Biochemist: Which surface does this 82-residue minibinder cover on its target, a hemerythrin-like domain-containing protein from Cytophagales?

Target: MKRHQSLIPFSKFHRSCLFLALIAKENAPDVKGYPTDLAGKIDYANSFYKQALQEHFAMESKLWNYVSSKSDLLKNIVMDLQIERNKLNDLFFALDQSRSAEILYELGDLFEKHVRKEERVLFQQIQKDLTEEELSEIPKLSA

Starting binder: QISLFFFFLLFYQMMFRRQLKRLKQLLKKYIKKVASGDGEDKSKIKATVTLLKSYIEDMEDISSDDDDDDDDDDDFEEILSQ

Structural biologist: It covers a helical face bearing the target's Phe13, Arg15, Leu18, Phe19 and Leu22, the loop around Pro29, and a charged patch including Arg116 and Arg120. All structures and outcomes here are computed, not measured, so real binding may differ.

Biochemist: The first step swaps the binder's tyrosine 12 to aspartate. What happens?

Structural biologist: Tyr12 rests against the target's Phe13, Ser16, Phe48 and Ala52. With the swap, predicted affinity increases, making this the baseline. Asp12 hydrogen-bonds to target Ser16, and binder Phe5 gains contact with target Phe13, Glu55 and His56. The smaller side chain may let its neighbours settle closer.

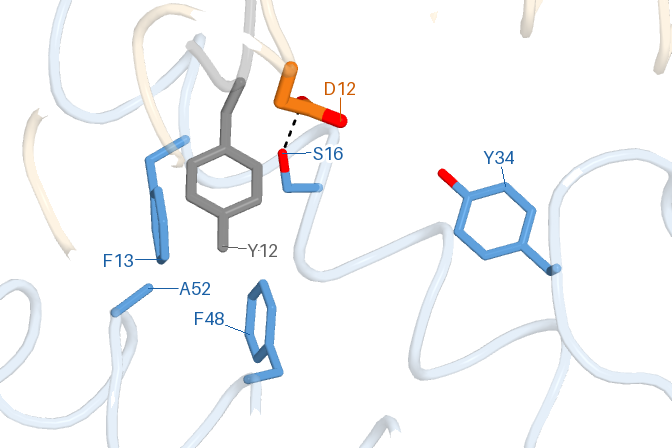
Tyrosine 12 (gray) to aspartate (orange), with target Phe13, Ser16, Phe48 and Ala52 in blue. Dashes in these pictures mark polar contacts in a single prediction; the text goes by what most predictions agree on, which may be fewer bonds.

Biochemist: And glutamine 13 to aspartate, tyrosine 55 to threonine and aspartate 70 to lysine together?

Structural biologist: Gln13 touches target Lys12, and Asp70 has no lasting partner. Tyr55 lies against target Leu18, Ala21, Leu22 and Lys25 and hydrogen-bonds to Glu112. Computed binding goes up, and all three swaps join the baseline. Asp13 forms a salt bridge with target Arg15, Thr55 touches Leu22, and the binder shifts, bringing its Phe6 onto target Tyr34 and Tyr44. Charge pairing and reduced bulk may both help, but neither is isolated.

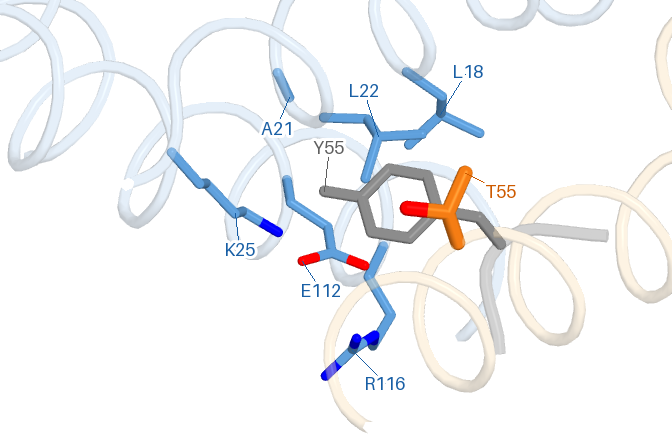
Tyrosine 55 to threonine, with target Leu18, Leu22, Lys25 and Glu112.

Biochemist: What about phenylalanine 16 to glutamine?

Structural biologist: Phe16 leans on target Arg15. Replacing it is predicted to destabilize the complex, so it stays. Gln16 still touches that arginine and hydrogen-bonds to the target's Lys12 backbone, but the binder moves and its Phe7 loses contacts. The ring probably helps position the neighbouring helix.

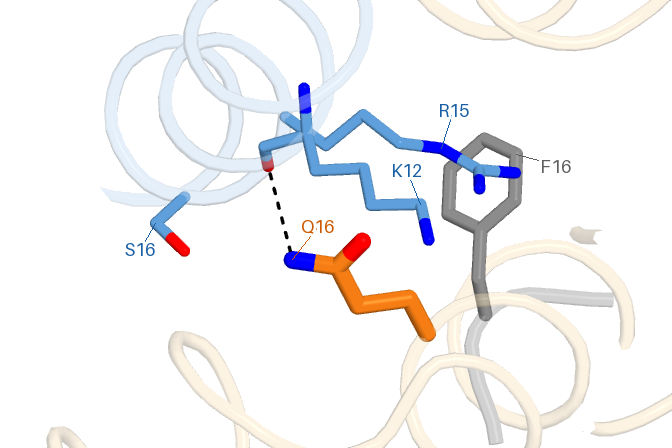
Phenylalanine 16 to glutamine, with target Lys12, Arg15 and Ser16.

Biochemist: How does isoleucine 62 to alanine fare?

Structural biologist: Ile62 sits against target Arg15 and Glu119. Computed binding goes down, and the swap is dropped. Ala62 touches target Ser11 instead, and the binder repositions. A methyl group seems too small to fill the space.

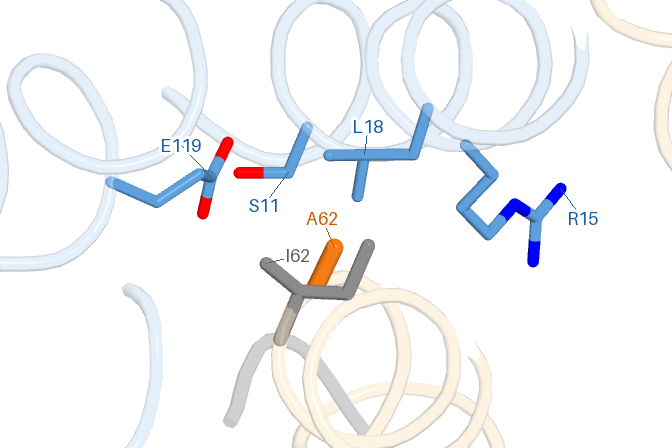
Isoleucine 62 to alanine, with target Ser11, Arg15 and Glu119.

Biochemist: Aspartate 61 to alanine?

Structural biologist: Asp61 makes a salt bridge with target Arg120. Predicted affinity holds steady, and the baseline stands. Ala61 only grazes the arginine; perhaps the bridge is dispensable because binder Glu57 and Asp58 also pair with it.

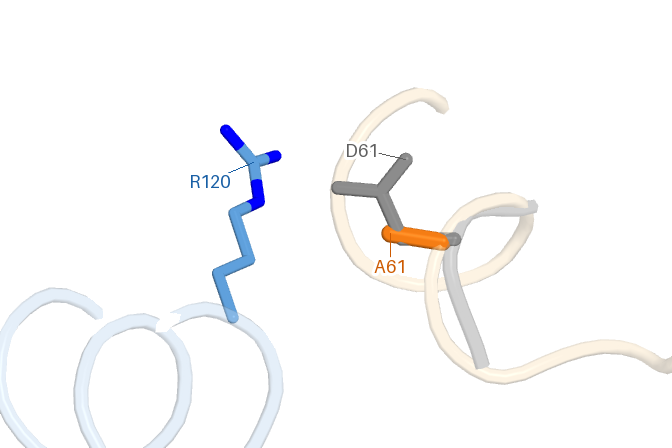
Aspartate 61 to alanine, with target Arg120.

Biochemist: What does phenylalanine 8 to methionine do?

Structural biologist: Phe8 contacts target Phe13 and Ala52. Computed binding is about the same, so the swap is not kept. Met8 retains the Phe13 contact, suggesting that a flexible hydrophobic chain can substitute for the ring.

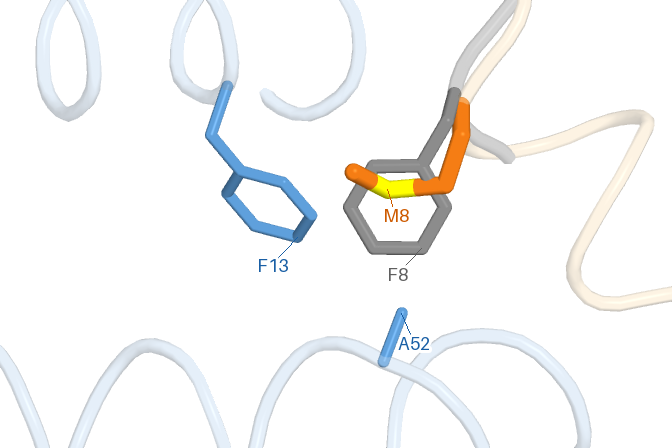
Phenylalanine 8 to methionine, with target Phe13 and Ala52.

Biochemist: Take isoleucine 2 to leucine, phenylalanine 11 to glutamine and glutamine 19 to asparagine. What follows?

Structural biologist: Ile2 touches target Tyr44, and Gln19 target Phe19. Phe11 lies on target Lys12 and Phe13, its backbone hydrogen-bonding to Arg15. Predicted affinity decreases, and the set is discarded. Asn19 keeps its partner, but Leu2 has no stable contact and Gln11 hardly reaches the target. Lost aromatic packing is plausible, though the swaps cannot be separated.

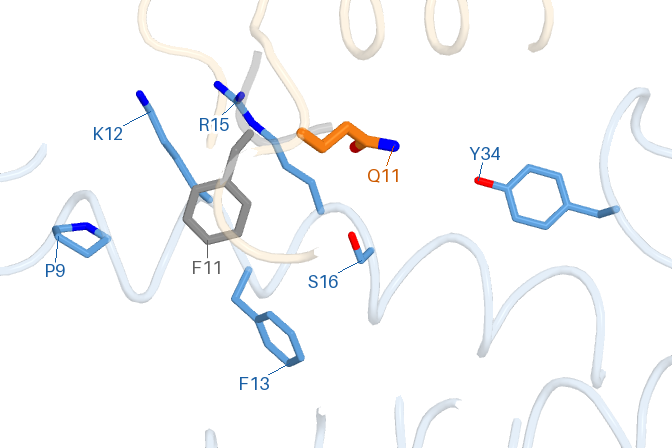
Phenylalanine 11 to glutamine, with target Lys12, Phe13 and Arg15.

Biochemist: And isoleucine 2 to valine, phenylalanine 6 to tyrosine and aspartate 65 to valine?

Structural biologist: Ile2 and Phe6 share target Tyr44, Phe6 also meets Tyr34, and Asp65 skims the target's N-terminus. This step leaves computed binding essentially level and the baseline intact. Val2 loses its contact, Val65 brushes target Arg15, and Tyr6 keeps Tyr44 while hydrogen-bonding to the target's Gly33 backbone. Gains and losses may cancel.

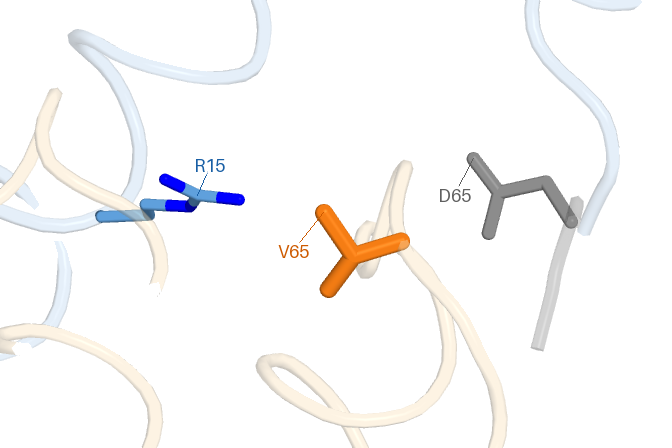
Aspartate 65 to valine near target Arg15, with the old binder overlaid on the new pose.

Biochemist: Methionine 59 to serine?

Structural biologist: Met59 nestles against target Arg15, Leu18 and Phe19. Predicted affinity hardly moves, and methionine remains. Ser59 makes only glancing contact, but binder Phe8 picks up target Phe48, and such gains elsewhere might compensate.

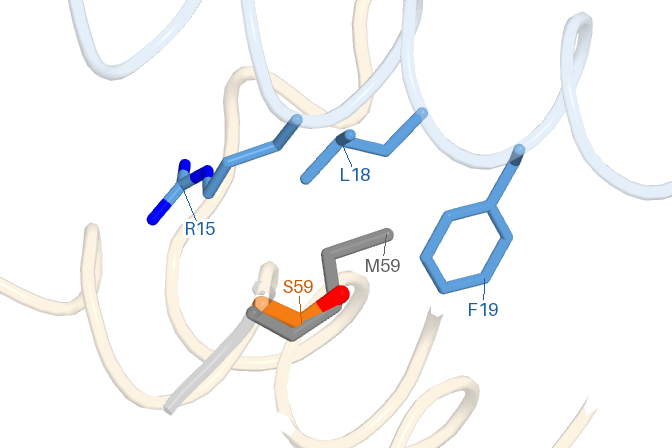
Methionine 59 to serine, with target Arg15, Leu18 and Phe19.

Biochemist: What of phenylalanine 8 to tyrosine, aspartate 13 to glutamate and leucine 52 to arginine?

Structural biologist: Phe8 meets target Phe13 and Ala52, Asp13 pairs with target Arg15, and Leu52 rests on target Pro29. Computed binding goes down sharply, and none is kept. The binder cannot be placed reliably, so contacts offer no explanation. A charge forced against the nonpolar proline is one guess.

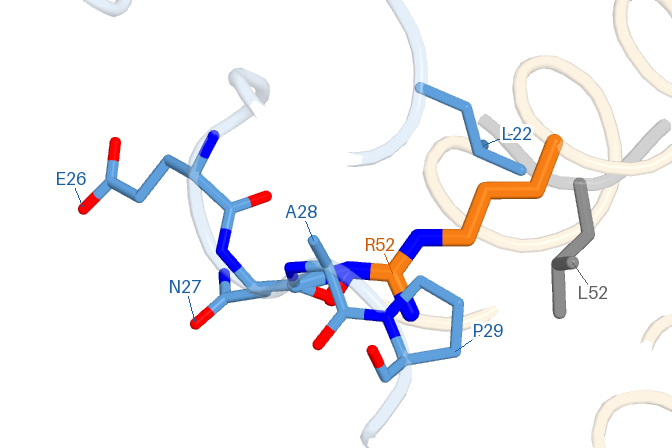
Leucine 52 to arginine, with target Leu22, Asn27 and Pro29.

Biochemist: How about aspartate 66 to asparagine?

Structural biologist: Asp66 just brushes target Lys2. The complex is predicted to be about as stable, so the baseline holds. Asn66 has no persistent partner, and the charge probably matters little at this edge.

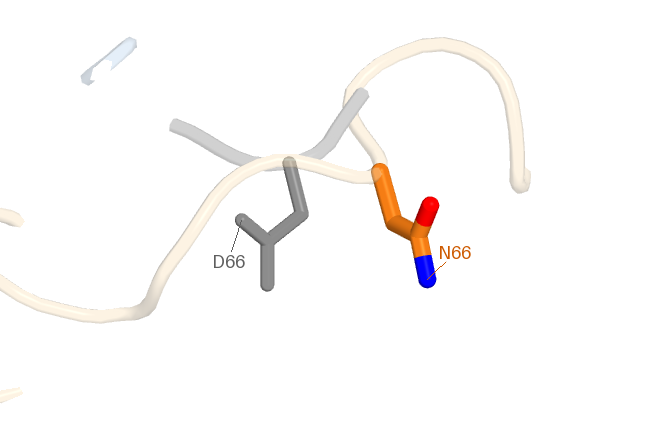
Aspartate 66 to asparagine, with the old binder overlaid on the new pose and no target residue close enough to draw.

Biochemist: And aspartate 65 to glutamate?

Structural biologist: Asp65 lightly contacts target Met1, Lys2 and Arg3. There is no appreciable change in predicted affinity, and aspartate stays. Glu65 finds no steady partner, which suggests another peripheral position.

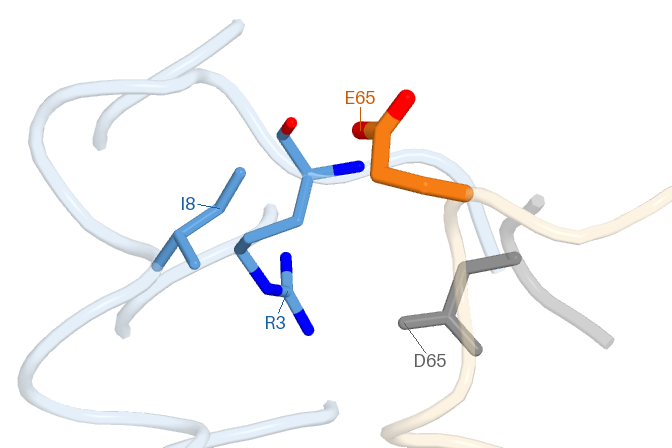
Aspartate 65 to glutamate near target Arg3 and Ile8, with the old binder overlaid on the new pose.

Biochemist: What comes of leucine 51 to tyrosine?

Structural biologist: Leu51 lies along target Lys25. Computed binding stays similar, and the baseline is retained. Tyr51 meets the same lysine, whose hydrocarbon stretch apparently accepts either side chain.

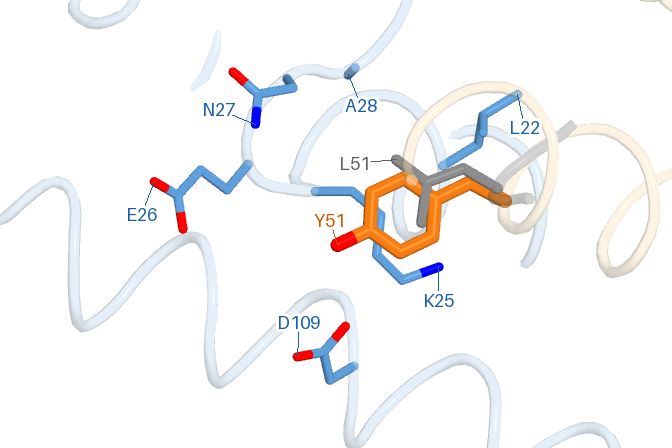
Leucine 51 to tyrosine, with target Leu22, Lys25 and Asn27.

Biochemist: Leucine 26 to phenylalanine?

Structural biologist: Leu26 presses on target Pro29. The swap is predicted to destabilize the complex and is left out. Phe26 only skims target Pro29 and Asp30, so the rigid ring probably fits this loop less well than branched leucine.

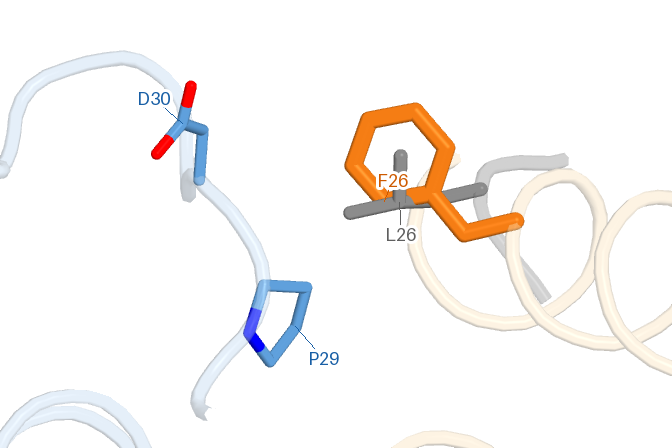
Leucine 26 to phenylalanine, with target Pro29 and Asp30.

Biochemist: What about leucine 52 to tyrosine, serine 64 to tyrosine and aspartate 68 to glutamine?

Structural biologist: Leu52 contacts target Pro29, Ser64 grazes target Met1, and Asp68 has no regular partner. Predicted affinity decreases greatly, so the baseline stands. Tyr52 still meets the proline, Tyr64 touches target Arg3 and hydrogen-bonds to Ser11, and Gln68 remains free. Binder Ile2 and Phe7 lose contacts, however, so the added bulk may disturb the fit elsewhere.

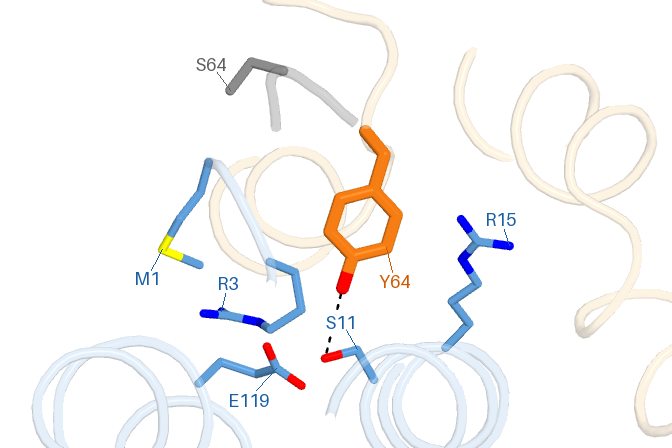
Serine 64 to tyrosine near target Met1, Arg3 and Ser11, with the old binder overlaid on the new pose.

Biochemist: And leucine 26 to tryptophan, leucine 52 to valine and aspartate 61 to glutamate?

Structural biologist: Both leucines touch target Pro29, while Asp61 pairs with target Arg120. This step is predicted to destabilize the complex severely and is set aside. Trp26 and Val52 still reach the proline, but Glu61 trades its salt bridge for contact with target Met1, and the binder shifts. Reshaping the surface around the proline may be responsible, though no single swap can be blamed.

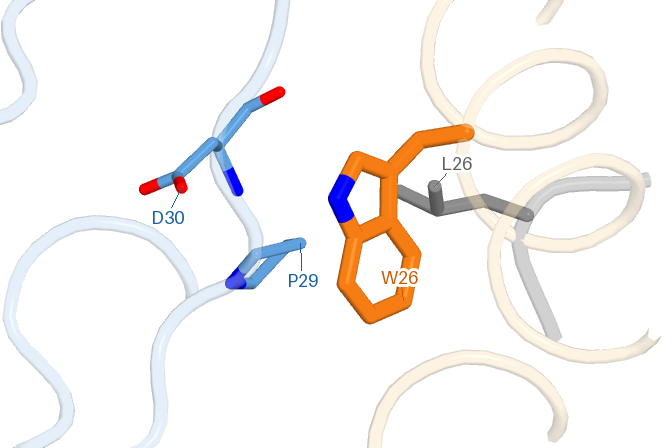
Leucine 26 to tryptophan, with target Pro29 and Asp30.

Biochemist: Which design comes out best overall?

Structural biologist: The baseline from the second step, carrying tyrosine 12 to aspartate, glutamine 13 to aspartate, tyrosine 55 to threonine and aspartate 70 to lysine. Its predicted affinity is far above the starting design's, and its interface is modelled with confidence.

Its sequence is: QISLFFFFLLFDDMMFRRQLKRLKQLLKKYIKKVASGDGEDKSKIKATVTLLKSTIEDMEDISSDDDDDKDDDDDFEEILSQ

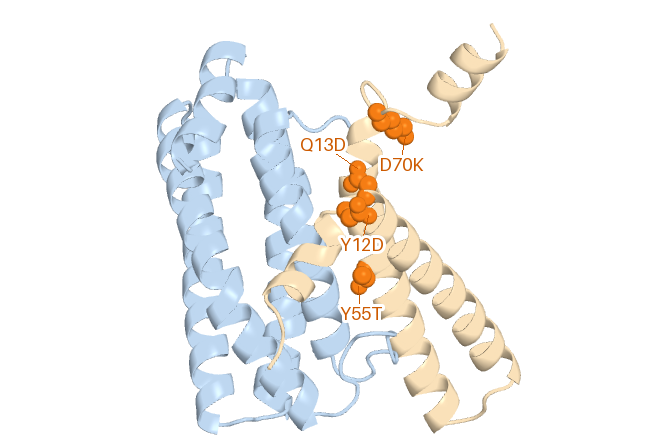
The whole final complex, with the target pale blue, the binder pale orange and the changed side chains as orange spheres.

Biochemist: So what does this target want from a binder?

Structural biologist: The predictions favor surrounding target Arg15 with an aromatic ring at binder position 16, a sizeable hydrophobic side chain at 62 and probably aspartate at 13. They prefer aspartate to tyrosine at 12, and threonine at 55 belongs to a favorable combination. The binder's Phe6, Phe7, Phe8 and Phe11 cover the target's aromatic patch around Phe13 and Tyr44, while its Glu57 and Asp58 face the basic patch around target Arg120.

Against target Pro29, the predictions favor leucines at binder positions 26 and 52. Every large drop includes a swap at 52, although never alone. Positions 8, 51, 59, 61, 65 and 66 each tolerate a single swap without gain. The changes to avoid are large rings at 26, glutamine at 16 and alanine at 62, and, less certainly, replacing Leu52 or Phe11.